# Substitutions in a minibinder against peroxiredoxin

The starting design is an 87-residue helical minibinder modelled against a peroxiredoxin from Pseudomonadota. All structures and binding outcomes here are computed, and none is measured.

Target sequence: MTEKYLVNSQYGTDDLEKATIAMIIASSAAAMDGETAMFLTSESVRLATKGGTDGLGVEGYPAIGDLLDSYRDNGGQLWVCPVCAAARGISADDLTDGAEIAGAARTIGFVNDGAKLLS

Starting binder: SEENLSQEEREALADEFLRELYADVSGLPPFKKVVEDEYEELKAAGVELLRQNPGKSRAELRLTVKANVIMIVIKMAAARRRARAAQ

Folding the sequences together gives this model.
Amino acid sequence: MTEKYLVNSQYGTDDLEKATIAMIIASSAAAMDGETAMFLTSESVRLATKGGTDGLGVEGYPAIGDLLDSYRDNGGQLWVCPVCAAARGISADDLTDGAEIAGAARTIGFVNDGAKLLS
Amino acid sequence: SEENLSQEEREALADEFLRELYADVSGLPPFKKVVEDEYEELKAAGVELLRQNPGKSRAELRLTVKANVIMIVIKMAAARRRARAAQ
């Protein structure tokens, strides 16, 4: 069985615990057979920038950068909200390898293809 | 506070938390299989996490052990997935 998962990630340094939990959920989903995409909005868009996870974490939790590395190594997709990126001065050139600017058409299409939303 | 745990007490507590983790992931076959196959290695990681975190409450230790061990489980499951895909 091949599942599709869409994970919303909305937090970054504004709430590192919630950011970490979203990364745990996404990396867990990407370790399954299937396809996983993470849609990054608001402060979470900064996590997809070069160096954007450096030193970020919460005592007692895994480091956000380690979780994101695992996610990408398993083919997890990183879709960065264009409005949120523009509001923060983040361009495509600022993004880590494998991350891309992708808006509502991409996420809606993925859900229409059977993706299950993990919030 | 769980200061001054003996090695025997650390092993018992790590076993308790790892059994909880196993139950938590029992509906996810790739993770369930990793925990079954690698139980002693995961328990050893839990024991080391307990050694490194003196003075924490039981609740804090449960979080620390389960959150960091689940990261190990994720990595192991992902590596197994990649190995299958490479065949």

The binder's third helix lies across the target. At one end, binder L63 and A67 rest against target Y61, and binder N68 hydrogen-bonds to the backbone of target G60. Midway, binder M71 covers target P62, D66 and L67, while binder I74 meets target S27 and S28. At the other end, binder R81 and R84 form salt bridges with target D33, and R81 also hydrogen-bonds to the target backbone. Alongside, binder L28, in a loop, and P30 and F31, in helix 2, gather around target M32.

Every substitution is made in the binder. Each design is built from, and compared with, the best so far, called the incumbent.

## 1. A67→M

Problem: Would A67→M hurt how this binder sticks to the target?

Solution: No, it is predicted to have no real effect. Methionine keeps alanine's contact with target Y61 and also reaches P62, but the added nonpolar contact brings no evident gain. The starting design remains the incumbent.

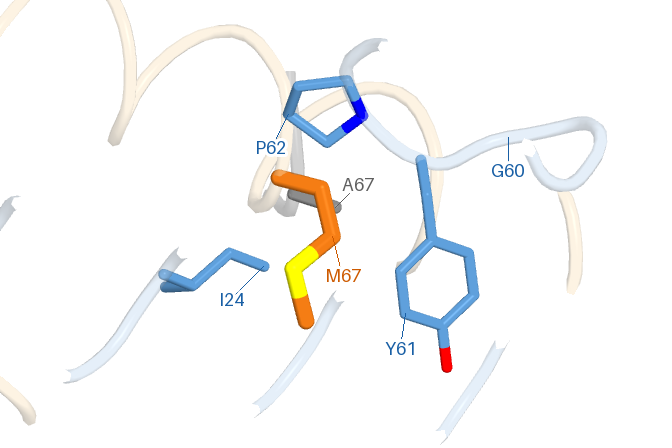
A67→M beside target Y61 and P62, with the old side chain gray, the new one orange and target residues blue. Throughout, dashed lines are the polar contacts of just the one model drawn; some don't hold up in repeat predictions, and the text doesn't count them.

## 2. M71→Y, A78→H and R81→F

Problem: Do M71→Y, A78→H and R81→F leave the target bound more firmly than the incumbent does?

Solution: No, less firmly in the prediction, and the design cannot be placed reliably. Phenylalanine cannot supply R81's salt bridge or its hydrogen bonds to the backbone of target M32, G34 and N74. Histidine adds bulk near target A31 and N74, and tyrosine replaces the flexible methionine over P62. Any of these could contribute, and none is kept.

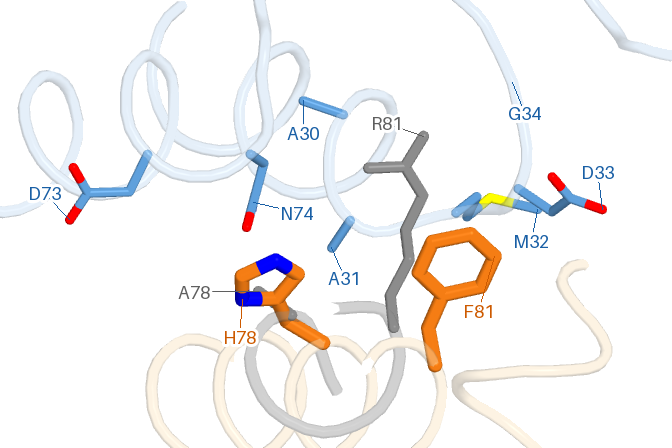
R81→F and A78→H near target A31, M32, D33 and N74.

## 3. A67→G, N68→S and I74→L

Problem: Do A67→G, N68→S and I74→L weaken or strengthen binding?

Solution: They weaken predicted binding, leaving no dependable arrangement to inspect. Glycine removes the side chain facing target Y61, serine may be too short to reach the G60 backbone, and leucine presents a different shape to S27 and S28. Their effects cannot be separated, and the incumbent stays.

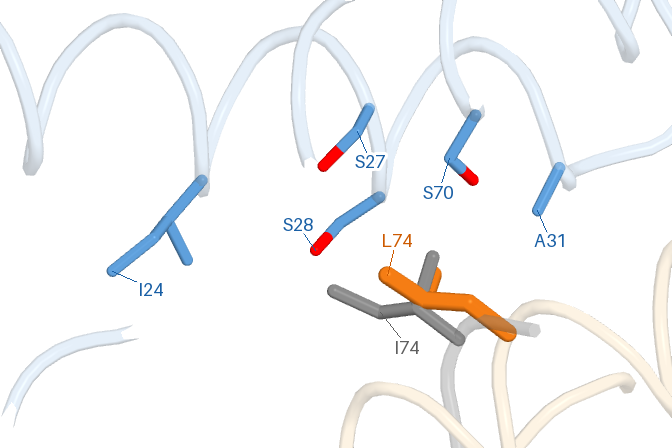
I74→L near target S27 and S28.

## 4. A77→V

Problem: How does A77→V affect the thermodynamic favourability of binding?

Solution: It is predicted to go up. This helix 3 alanine only grazes target A31, whereas valine sits against it, so closer nonpolar packing plausibly helps in this setting. The neighbours adjust too: binder A78 gains contact with target A31 as binder F31 loses it, and binder R81 trades a backbone hydrogen bond at target G34 for one at A30. This design becomes the incumbent.

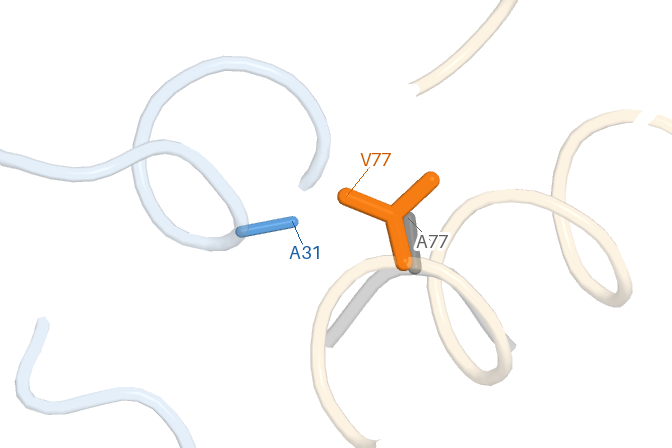
A77→V beside target A31.

## 5. L28→F, F31→D and R81→L

Problem: Do L28→F, F31→D and R81→L compromise recognition of the target?

Solution: Yes, predicted recognition is severely compromised, and the binder's placement is uncertain. Aspartate puts a charge where a ring covered target S28 and M32. Leucine cannot make R81's hydrogen bonds, and phenylalanine enlarges a residue that only brushed target M32. The first two changes look chemically costly, though neither is isolated. All are discarded.

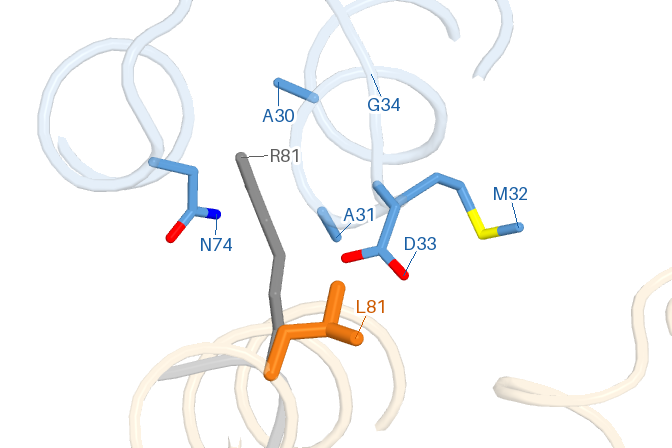
R81→L near target A30, M32, D33 and N74, with the variant laid onto the incumbent's pose.

## 6. L28→H and R84→Y

Problem: Would L28→H and R84→Y hurt how this binder sticks to the target?

Solution: Yes, they are predicted to hurt badly, and no trustworthy complex emerges. Tyrosine lacks the charge that paired R84 with target D33, while histidine brings a polar ring near the nonpolar target M32. The missing salt bridge is a plausible cause, but histidine may share the blame. The incumbent stands.

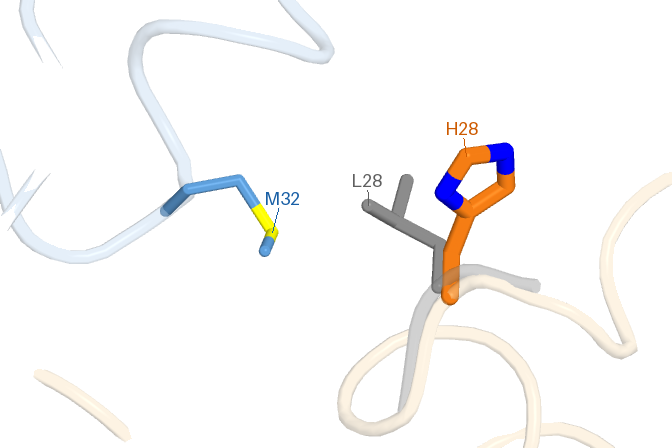
L28→H near target M32, with the variant laid onto the incumbent's pose.

## 7. I70→V and R82→Y

Problem: Is the target held more firmly after I70→V and R82→Y?

Solution: No, it is expected to be held less firmly. Both positions lie in helix 3. Valine skims target I24 much as isoleucine does, but tyrosine loses R82's hydrogen bond to target N74 and finds no lasting replacement. That points toward position 82, without proving it. Neither substitution is kept.

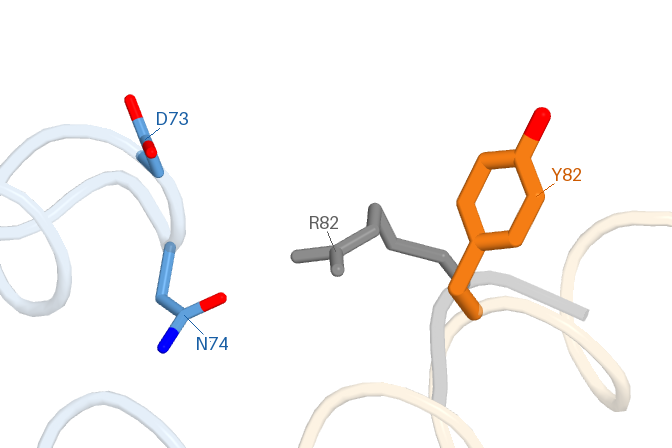
R82→Y near target D73 and N74.

## 8. M71→F and A78→G

Problem: Do M71→F and A78→G weaken or strengthen binding?

Solution: They greatly strengthen predicted binding. Phenylalanine retains methionine's contacts with target P62, D66 and L67 and extends to S70. Glycine makes only glancing contact with target A31 and N74, while binder R81 regains its hydrogen bond to the backbone of target G34. A rigid ring may cover the central patch better, and glycine may let the helix settle, but the gain belongs to the pair. Both join V77 in the new incumbent.

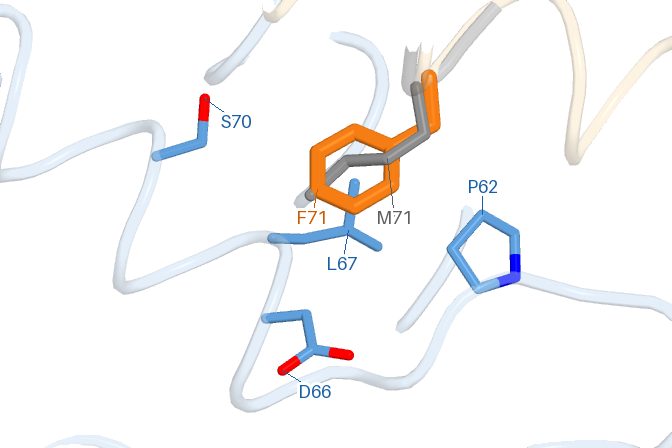
M71→F against target P62, D66, L67 and S70.

## 9. P30→R and T64→I

Problem: What happens to the favourability of binding with P30→R and T64→I?

Solution: The computed favourability goes down. Arginine gives up proline's contact with target M32 and forms a salt bridge with D33, while binder R81 loses its own bridge and packing there. In helix 3, isoleucine meets target G60 as threonine does. The new charge pair may simply displace an old one at the cost of nonpolar contact. The incumbent is retained.

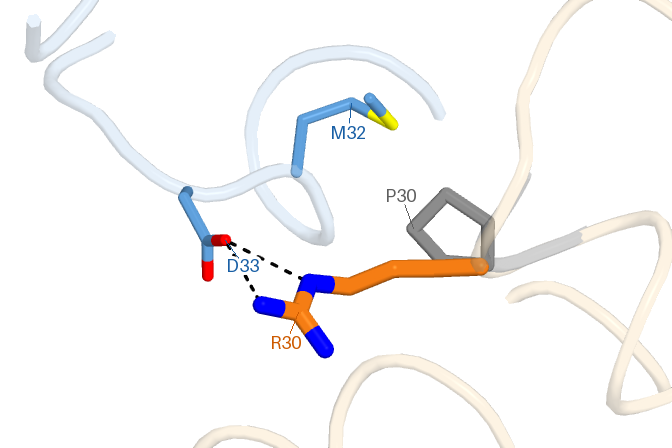
P30→R beside target M32 and D33.

## 10. F31→Y, G78→N and R84→E

Problem: Do F31→Y, G78→N and R84→E compromise recognition of the target?

Solution: Yes, modelled recognition suffers greatly, despite new hydrogen bonds from tyrosine to the backbone of target S28 and from asparagine to target N74. Glutamate loses R84's salt bridge and may be repelled by target D33. Binder R81 gains contacts with target A31 but loses its D33 bridge and G34 bond, and binder R82 loses its bond to target N74. The additions apparently fail to repay these losses, and the design is dropped.

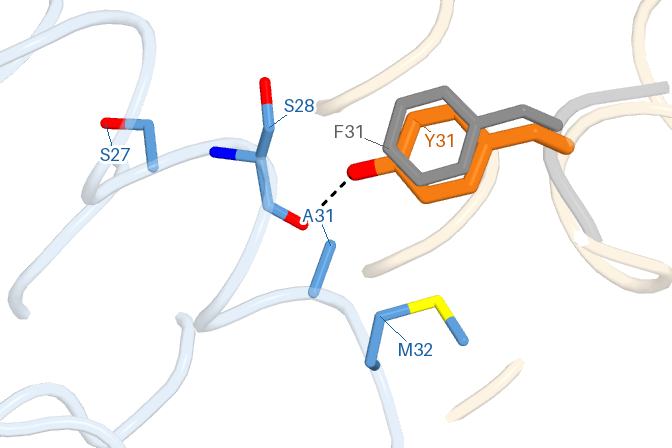
F31→Y beside target S28, A31 and M32.

## 11. N68→D and F71→L

Problem: Would N68→D and F71→L hurt the binder's grip on the target?

Solution: Yes, a large loss is predicted, with no reliable binding geometry. Aspartate lacks the amide that lets asparagine donate a hydrogen bond to the backbone of target G60. Leucine offers less surface than phenylalanine to the patch around target P62 and L67. Either could matter, and the incumbent keeps N68 and F71.

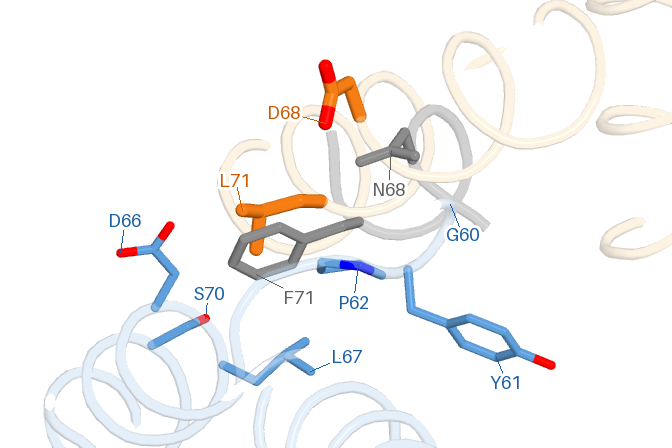
F71→L and N68→D near target G60, P62, D66 and L67.

## 12. I74→H, R81→L and R82→S

Problem: Do I74→H, R81→L and R82→S leave the target bound more firmly than the incumbent does?

Solution: No, predicted binding is far less firm, and the new contacts cannot be determined. Histidine places a polar ring where isoleucine fitted against target S27 and S28. Leucine cannot reproduce R81's hydrogen bonds, and serine is probably too short to follow R82 to target D73 and N74. None is carried forward.

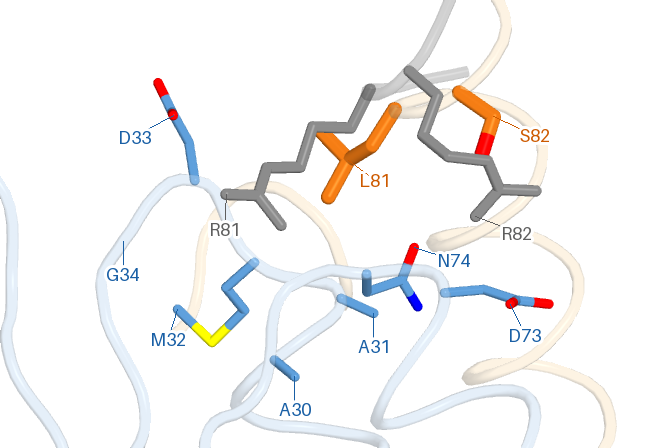
R81→L and R82→S near target M32, D33, D73 and N74.

## 13. A23→G, V77→A and R81→K

Problem: Do A23→G, V77→A and R81→K weaken or strengthen binding?

Solution: They strengthen modelled binding. Lysine keeps the backbone hydrogen bonds to target A30, M32 and G34 and still lies against M32, though it gives up D33 and N74. Restored alanine at 77 has only faint contact with target A31, which binder F31 now reaches again. Position 23, in helix 1, makes no lasting contact either way.

The contacts do not fully explain the gain, but they suggest that backbone bonding matters more at 81 than the salt bridge. All three substitutions enter the new incumbent.

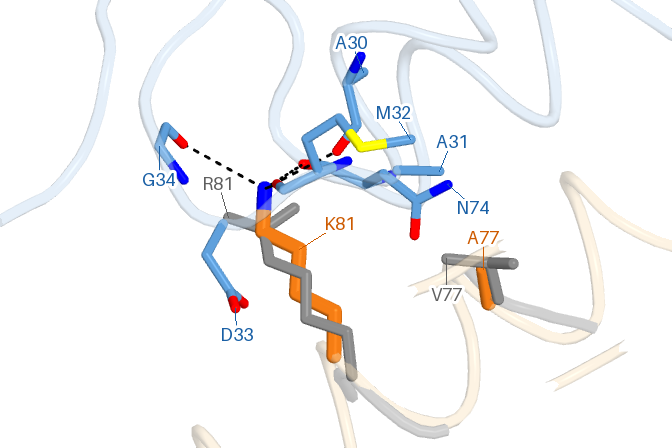
R81→K and V77→A near target A30, A31, M32 and G34.

## 14. N68→I and F71→Y

Problem: How do N68→I and F71→Y affect the thermodynamic favourability of binding?

Solution: It is expected to go down. Isoleucine still touches target P62 but loses the hydrogen bond to G60. Tyrosine retains target P62, D66 and L67 but loses S70, perhaps because its hydroxyl shifts the ring. Either loss could account for the decline, and the incumbent holds.

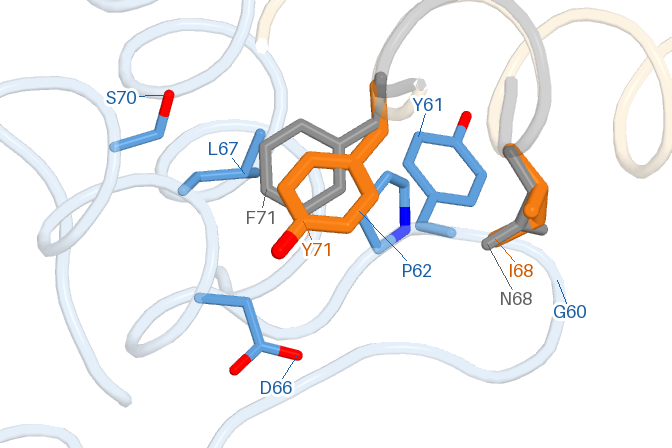
F71→Y and N68→I near target G60, P62, L67 and S70.

## 15. E2→M

Problem: Does E2→M compromise recognition of the target?

Solution: No, predicted recognition is unaffected. Position 2 lies in the binder's opening loop, where neither side chain engages the target consistently. The incumbent keeps glutamate.

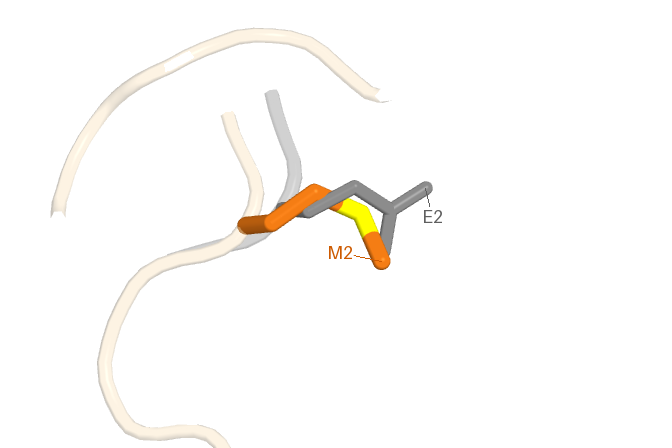
E2→M, with no target residue close enough to be drawn.

## 16. M76→R

Problem: Would M76→R hurt how this binder sticks to the target?

Solution: No, no real effect is expected. Although position 76 belongs to helix 3, neither residue makes sustained contact with the target, so the added charge apparently finds no partner there. Methionine stays.

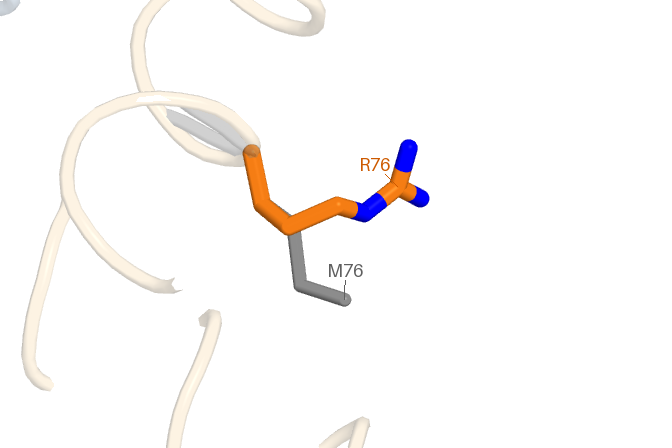
M76→R, with no target residue near enough to show.

## 17. A79→S

Problem: Does A79→S leave the target bound more firmly than the incumbent does?

Solution: No, about as firmly in the prediction. From helix 3, alanine and serine both just brush target N74, and the hydroxyl gains no hydrogen bond to it. The incumbent is unchanged.

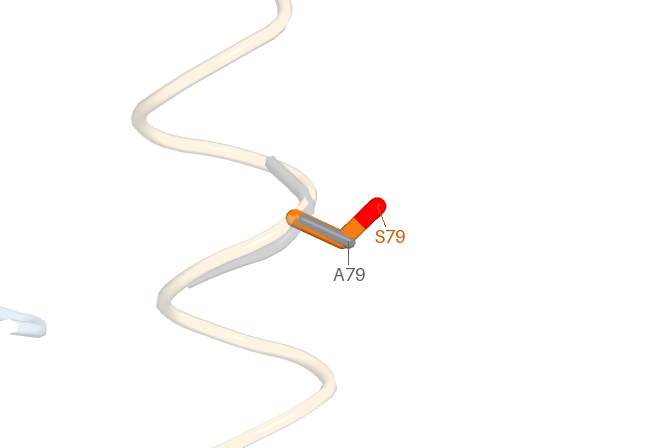
A79→S, with no target residue close enough to appear.

## What this target wants from a binder

Design 13 is the best overall, with far better predicted binding than the start and a confidently modelled interface. It carries A23→G, M71→F, A78→G and R81→K.

Final binder: SEENLSQEEREALADEFLRELYGDVSGLPPFKKVVEDEYEELKAAGVELLRQNPGKSRAELRLTVKANVIFIVIKMAGARKRARAAQ

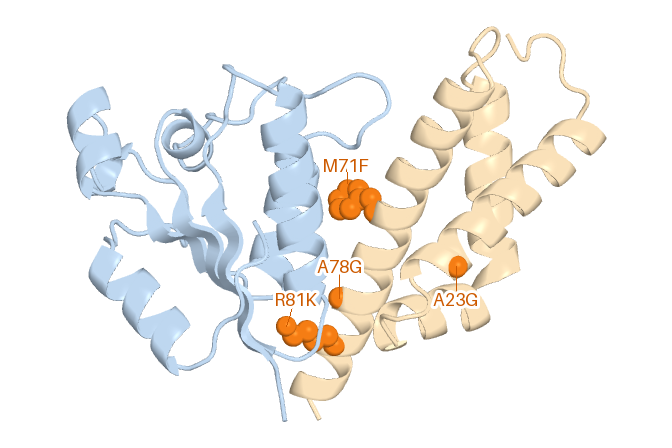
The whole final complex, with the target pale blue, the binder pale orange and side chains that differ from the start as orange spheres.

The predictions favour a nonpolar centre, with binder F71 spread over target P62, D66, L67 and S70, and binder I74 against target S27 and S28. Nonpolar binder L28, P30 and F31 surround target M32, and a very small residue appears to suit binder position 78.

Polar contacts secure both ends. At one, the amide of binder N68 bonds to the backbone of target G60, supported by binder L63 on target Y61 and a salt bridge from binder K56 to target E59. At the other, the predictions favour long, positive side chains: K81 for the backbone of target A30, M32 and G34, R82 for target N74, and R84 for target D33.

They disfavour hydrophobic residues at binder position 81, loss of arginine at 82 or 84, loss of the amide at 68, leucine or tyrosine at 71, bulk at 78, and more polar replacements around target M32. These cautions come from combined substitutions, so each is an inference. An added contact is no assurance of better predicted binding, especially when it displaces an existing one.